A tryptophan on a loop marks this site on the target, an MmcQ/YjbR family DNA-binding protein from Bacteroidota. Beside it, strands supply methionine and isoleucine side chains flanked by lysines, and another loop presents histidine, leucine, arginine and tyrosine.

Target sequence: MTIEDLQTLCHQLPGVTEDIKWDHHLCFNVGGKMFLITSPDEVPPTASFKATPEQFEQLIGQPGFAPASHLARYHWVHLDDVARLNPTRWAQLIRESYRLVVEKLPLKVRKQLGA

The binder is a 77-residue helical minibinder that meets the site mainly through helix 4, with help from helices 1 and 3.

Starting sequence: SKRERRRKELFRKMMRKYMKKAGLKGALRKAARKAKRKGISLEEAEEEMLEEMDTDLYFMIAMEASREVEAQLAKEQ

Folding the sequences together gives this model.
Amino acid sequence: MTIEDLQTLCHQLPGVTEDIKWDHHLCFNVGGKMFLITSPDEVPPTASFKATPEQFEQLIGQPGFAPASHLARYHWVHLDDVARLNPTRWAQLIRESYRLVVEKLPLKVRKQLGA
Amino acid sequence: SKRERRRKELFRKMMRKYMKKAGLKGALRKAARKAKRKGISLEEAEEEMLEEMDTDLYFMIAMEASREVEAQLAKEQ
Repeated sequence: MTIEDLQTLCHQLPGVTEDIKWDHHLCFNVGGKMFLITSPDEVPPTASFKATPEQFEQLIGQPGFAPASHLARYHWVHLDDVARLNPTRWAQLIRESYRLVVEKLPLKVRKQLGA
Repeated sequence: SKRERRRKELFRKMMRKYMKKAGLKGALRKAARKAKRKGISLEEAEEEMLEEMDTDLYFMIAMEASREVEAQLAKEQ
């Protein structure tokens, strides 16, 4: 998986935008909140995403995964190489992070995203 | 360890630097009052205030601070 592949997966979801934050991070957002953060200039490229408490515990026990610095209490997970995961696995992680962020958005915003 | 204490010291400095760059001087003053009121460290109060305001902004500031800390530690070797 490449950063371009992640862009393709993210933009399949409703209401996704992307921007570059602080010149270094290609971020994917819904309702003005990040759900996937990538660092495309790192070698290899890395990414961080939100997980459920249960998935967080499962993931940080696996090679290449760690609690995201300073956001571990929010169950953000850091992956040290985006290429570690295949498209099916990435799609699952992306959809879960997106869902978790959307459920915390104001009801008005959630309704605008549809269902 | 001495290196870990230095890393923490540098991170605290860099967090404040990037919070000020982001226009958060007022939030820093509120954090100082909160720290006295709750009996917590200034650093804890600053992080709480930033997280309450905008978790995304907190994460971006923390990532930039960490980058600069590691660059500074590399220079000190």

All structures and outcomes here are computed predictions, and none has been measured in an experiment. Each mutant is made from and compared with the reference, the best design up to that point.

E64H, on helix 4, leaves predicted affinity about the same. The histidine keeps the glutamate's contact with target Trp22 and also reaches target His24, while binder Arg67 stops packing against His24. Contacts seem to be traded with no net gain, and the edit is not kept.

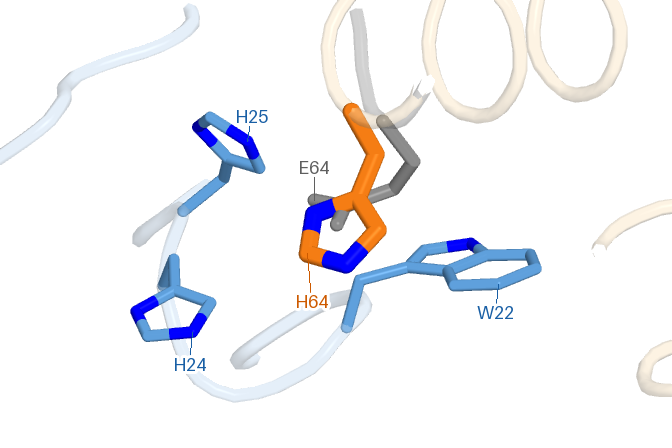
E64H is shown with the old side chain in gray, the new one in orange, and target Trp22, His24 and His25 in blue. Each close-up shows one of several predicted models, with close polar atoms joined by dashes; the discussion ignores those that don't recur across predictions.

F11M/Y18D/F59M is predicted to be neutral. On helix 1, the new Met11 and Asp18 still touch target His70 and Trp22, respectively. On helix 4, Met59 keeps target Leu71 and exchanges Ile37 for Met34 and Trp76, while the salt bridge from binder Asp54 to target Lys33 is lost. The individual effects may be small or may cancel, and the reference stands.

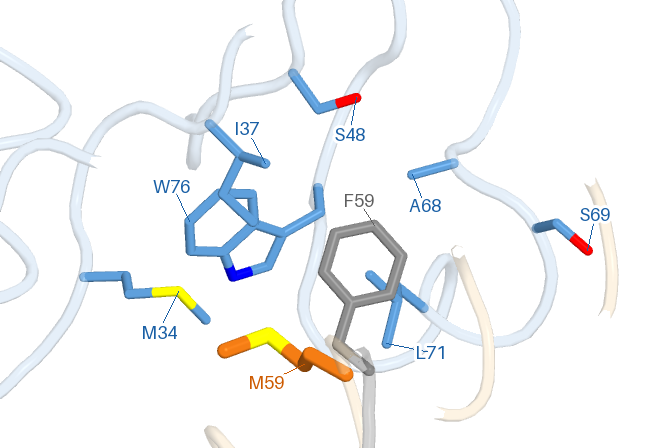
F59M is shown among target Met34, Ile37, Leu71 and Trp76.

With E64Y, predicted affinity decreases. Binder Glu64 lies against target Trp22, but the mutant cannot be placed reliably on the target. The larger ring may be hard to accommodate, though there are no contacts to confirm this.

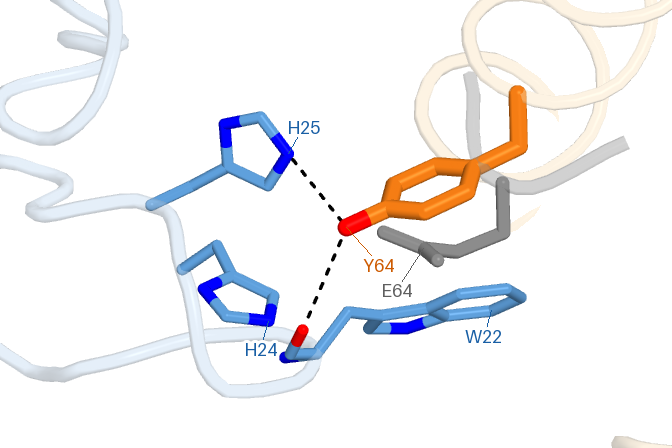
E64Y is shown near target Trp22, His24 and His25.

L50Y, on helix 3, makes no appreciable difference to predicted affinity. Neither side chain holds a steady contact with the target. Binder Phe59 and Met60 gain contacts with target Trp76 and Cys27, but binder Glu51 lets go of target Arg73 and Tyr74, which may offset them.

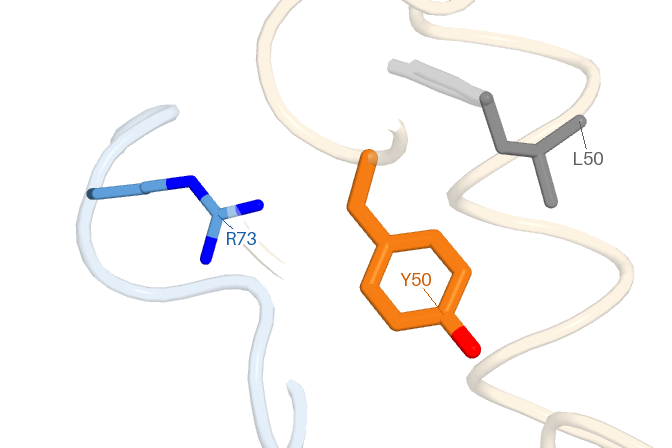
L50Y is shown with target Arg73.

M60L is an equally good predicted binder. On helix 4, Met60 lies among target Lys21, Trp22, His25, Met34 and Ile37. Leucine keeps all but Ile37, which binder Met63 picks up, so another hydrophobic side chain of similar size appears to serve as well.

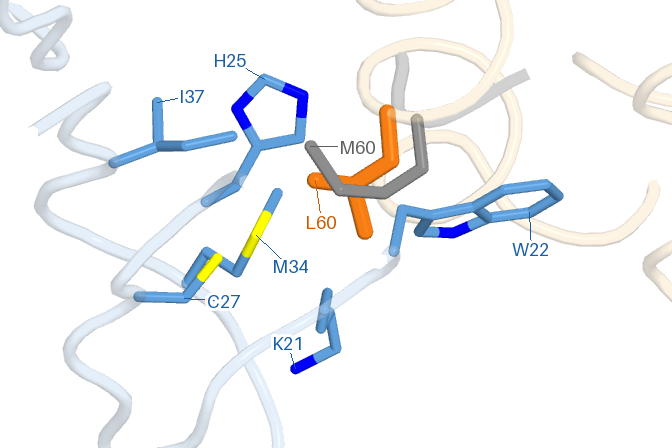
M60L is shown among target Lys21, Trp22, His25, Met34 and Ile37.

R67Q is predicted to be deleterious. Arg67, farther along helix 4, rests against target His24 and hydrogen bonds to it, whereas the mutant has no dependable modelled position. The shorter, uncharged glutamine may be unable to secure this end of the interface.

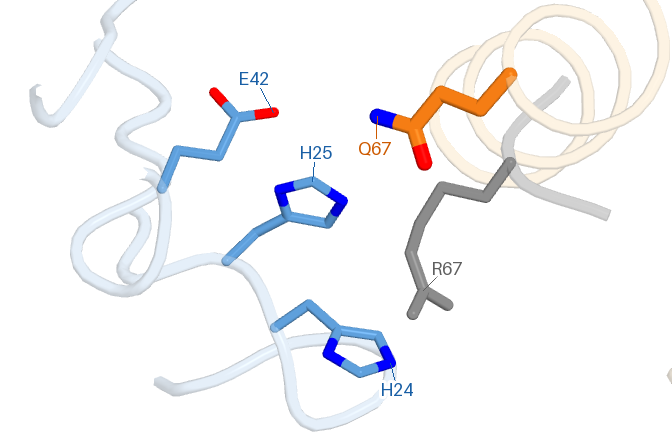
R67Q is shown with target His24, His25 and Glu42.

Predicted affinity holds steady with E64V. Valine still touches target Trp22, and binder Phe59 and Met63 gain contacts with target Trp76 and Ile37. Since glutamate, histidine and valine all fare alike, position 64 seems not to need a charge, and tyrosine's problem may be its size. The starting design remains the reference.

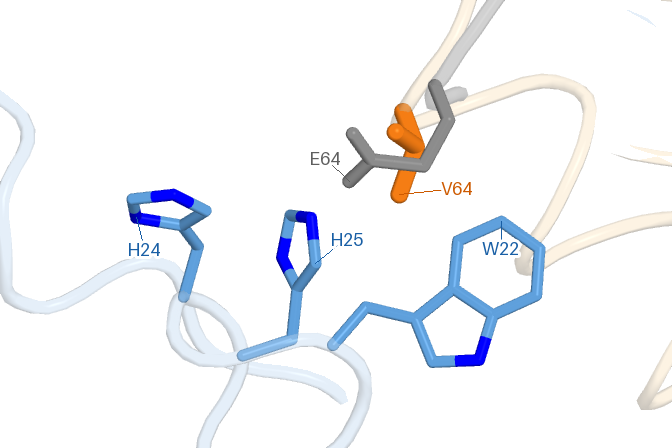
E64V is shown beside target Trp22, His24 and His25.

L50Y/M60D/E64H is a better predicted binder and becomes the reference. The binder shifts on the target. Its Tyr50 now lies against target Arg73 and makes a backbone hydrogen bond with Tyr74. Binder Asp60 gives up methionine's broad packing for a hydrogen bond to target Trp22, and binder His64 has no steady partner.

Target Arg73 also gains a salt bridge from binder Glu47, packing from Glu51 and a hydrogen bond from Tyr58, while binder Tyr18 leaves target Trp22 and binder Glu51 leaves target Tyr74. Surrounding the arginine with acids and aromatic rings plausibly outweighs these losses. L50Y and E64H are each neutral alone and M60D is not tried alone, so the gain belongs to the combination.

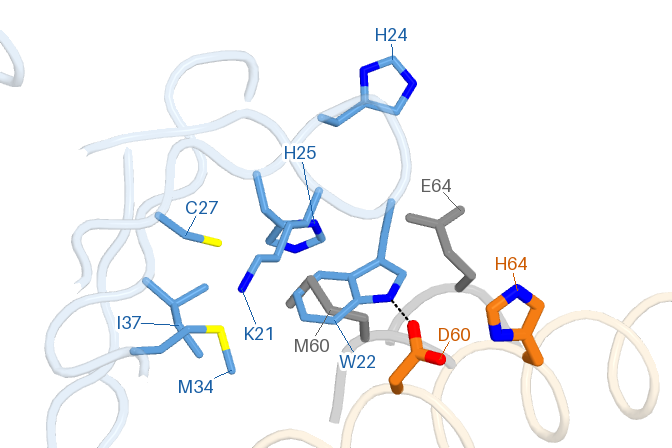
M60D and E64H are shown with target Lys21, Trp22, His24, His25, Met34 and Ile37.

Against this new reference, F59Y is predicted to be neutral. Either ring sits among target Trp22, Ile37, His70 and Leu71. The added hydroxyl finds no hydrogen bond partner on the target and appears to be merely tolerated.

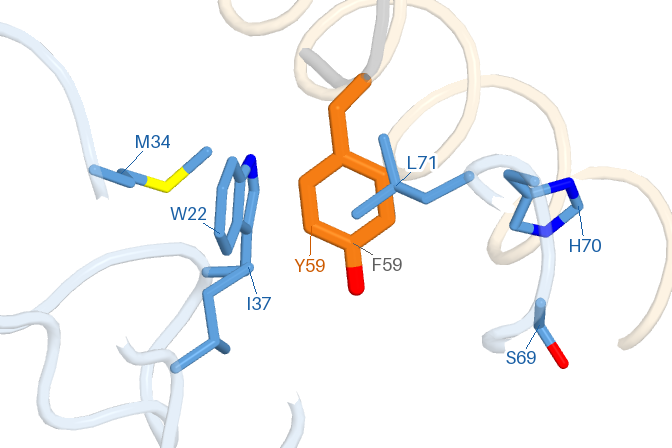
F59Y is shown among target Trp22, Ile37, His70 and Leu71.

A62Y sharply decreases predicted affinity. Ala62 on helix 4 touches target His70, as does the tyrosine, but its neighbours rearrange. Binder Phe59 trades target His70 for Met34, and binder Tyr58 gains contact with target Leu71 and a hydrogen bond to the His70 backbone. These contacts do not explain so large a drop, although crowding where the helix approaches the loop is possible.

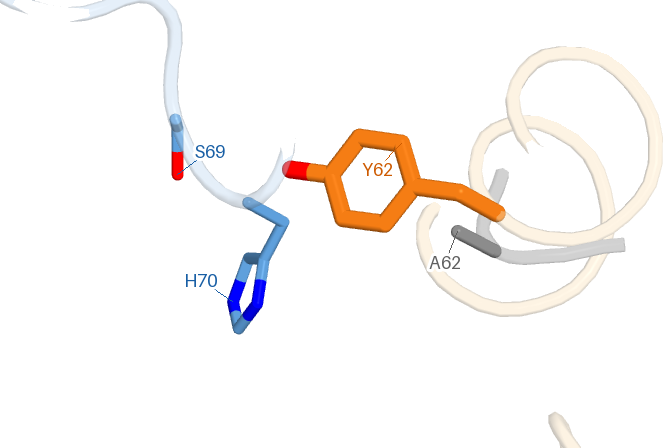
A62Y is shown next to target Ser69 and His70.

S66Y is a far poorer predicted binder. Ser66, a turn along helix 4 from Ala62, only grazes target His70, and with tyrosine there no reliable complex emerges. Together with A62Y, this suggests that the side of the helix facing His70 has little room for added bulk.

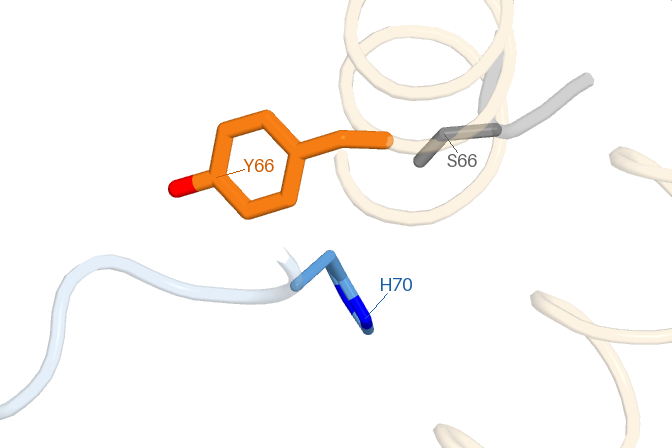
S66Y is shown with target His70.

Y58R is predicted to be strongly deleterious. Tyr58 on helix 4 lies against target His70 and Tyr74 and hydrogen bonds to Arg73, while the mutant's placement is uncertain. Losing the ring and bringing a positive charge close to target Arg73 could both contribute.

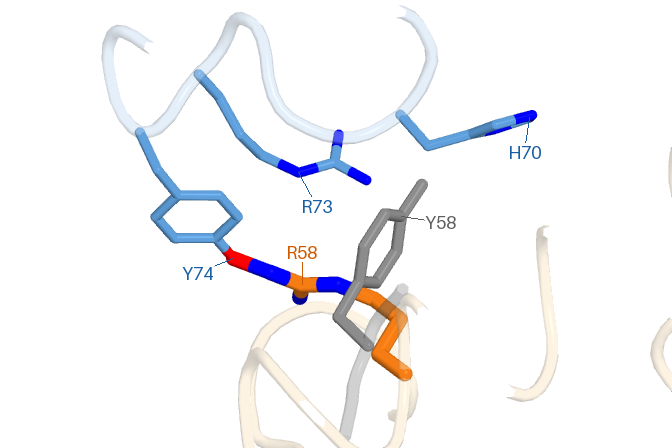
Y58R is shown with target His70, Arg73 and Tyr74.

K2R leaves predicted affinity essentially unchanged. This position at the start of helix 1 makes no lasting contact with the target as lysine or arginine, and the charge is conserved. The reference stays as it is.

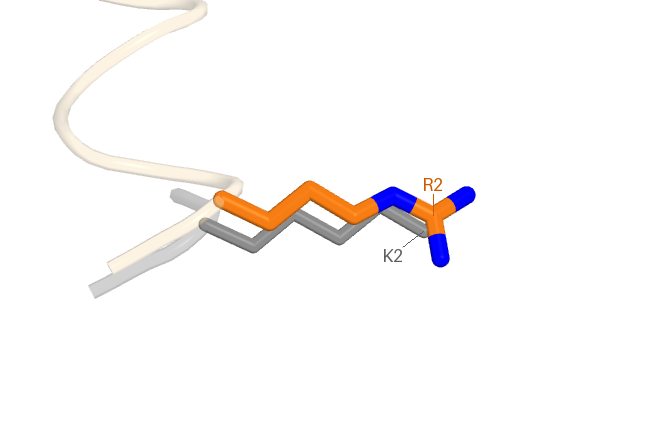
K2R is shown with no target residue close enough to be drawn.

With F59W, predicted affinity increases, and the edit is carried forward. The tryptophan keeps target Trp22, Ile37 and Leu71, gives up His70, and extends to Lys21, His25, Cys27 and Met34 on the target's strands. Binder His64 settles against target Trp22, though binder Asp60 loses its hydrogen bond to that residue and binder Arg67 loses a salt bridge with target Asp23. The broad indole probably fills this largely nonpolar pocket better than phenylalanine or tyrosine, covering much of the surface that Met60 touches in the starting design.

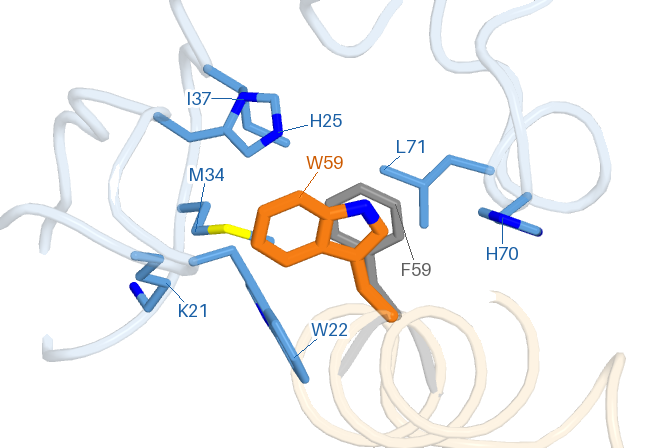
F59W is shown among target Lys21, Trp22, His25, Met34, Ile37 and Leu71.

Y50Q/D56M/M63L brings a large decrease in predicted affinity. In the reference, binder Tyr50 engages target Arg73 and Tyr74, and binder Met63 touches target Trp22. Asp56, early in helix 4, sits against target Lys33 and Met34 and hydrogen bonds to the Met34 backbone. The mutant yields no trustworthy arrangement. Methionine would be a poor substitute in that hydrogen bond and glutamine lacks tyrosine's flat face, but no single edit can be blamed.

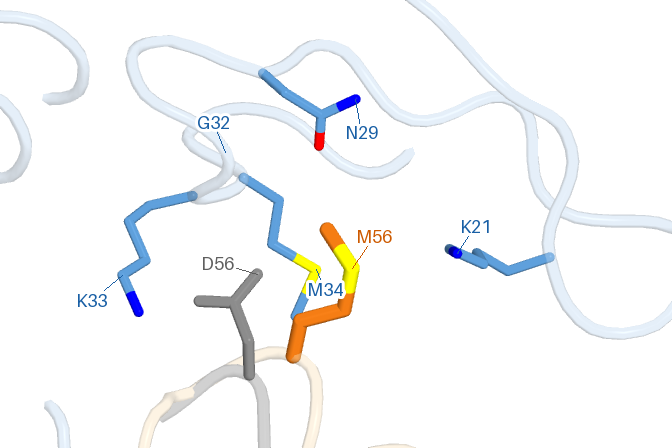
D56M is shown near target Lys21, Gly32, Lys33 and Met34.

T55V/W59M/A62V, all on helix 4, is a poorer predicted binder. Val55 keeps target Tyr74 but loses Trp76, Met59 retains only target Trp22, Met34 and Leu71, and Val62 still meets target His70. Elsewhere, binder Tyr50 stops packing against target Arg73, and binder Asp60 regains its hydrogen bond to target Trp22. A less well filled pocket is a plausible cause, but the edits are not separated.

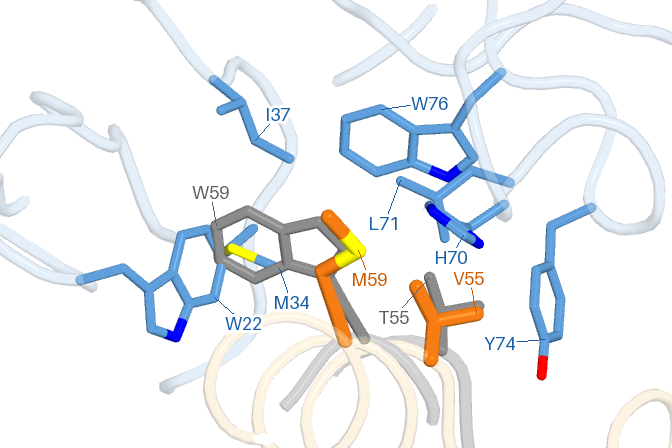
W59M and T55V are shown with target Trp22, Met34, Ile37, Leu71, Tyr74 and Trp76.

E51D, on helix 3, is predicted to be beneficial and is kept. Aspartate preserves the salt bridge with target Arg73 without the glutamate's packing against it. Binder Glu47 gains a backbone hydrogen bond with that arginine, while binder Tyr58 loses its hydrogen bond to it. The shorter, less flexible acid may let helix 3 sit more snugly against the loop.

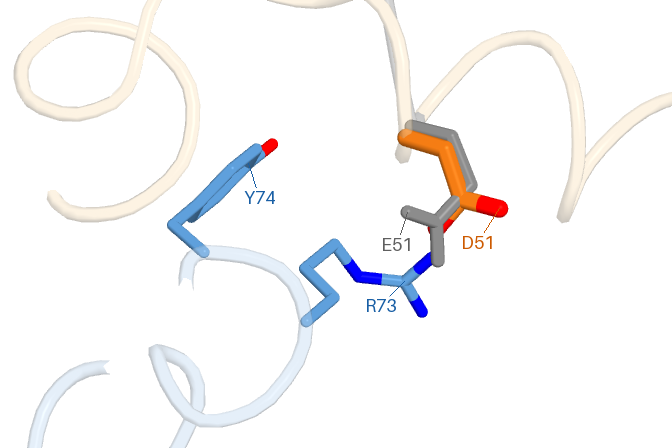
E51D is shown beside target Arg73 and Tyr74.

The best design overall is L50Y/E51D/F59W/M60D/E64H, a far better predicted binder than the start, with a confidently modelled interface.

Final sequence: SKRERRRKELFRKMMRKYMKKAGLKGALRKAARKAKRKGISLEEAEEEMYDEMDTDLYWDIAMHASREVEAQLAKEQ

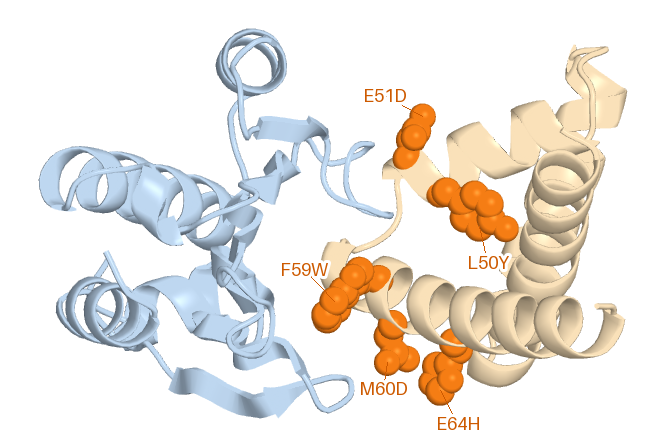
The whole final complex is shown with the target in pale blue, the binder in pale orange and the side chains that differ from the start as orange spheres.

Against this target, the predictions favor tryptophan at binder position 59, spanning the pocket from target Trp22 across Met34 and Ile37 to Leu71. They also favor acids and aromatics around target Arg73, with binder Glu47 and the short Asp51 forming salt bridges and Tyr50 and Tyr58 supplying rings. Binder Asp54 and Asp56 engage target Lys33 and the Met34 backbone, and binder Thr55 meets target Tyr74 and Trp76, although none of these is varied alone.

At the edge, binder Met63, His64 and Arg67 gather around target Trp22. Position 60 accepts methionine or leucine in the starting arrangement and carries aspartate in the shifted one. Small residues are favored at binder positions 62 and 66, facing target His70. The predictions argue most strongly against tyrosine at either of those positions, arginine at 58 and the combined edit Y50Q/D56M/M63L, and in the starting design they also disfavor tyrosine at 64 and glutamine at 67.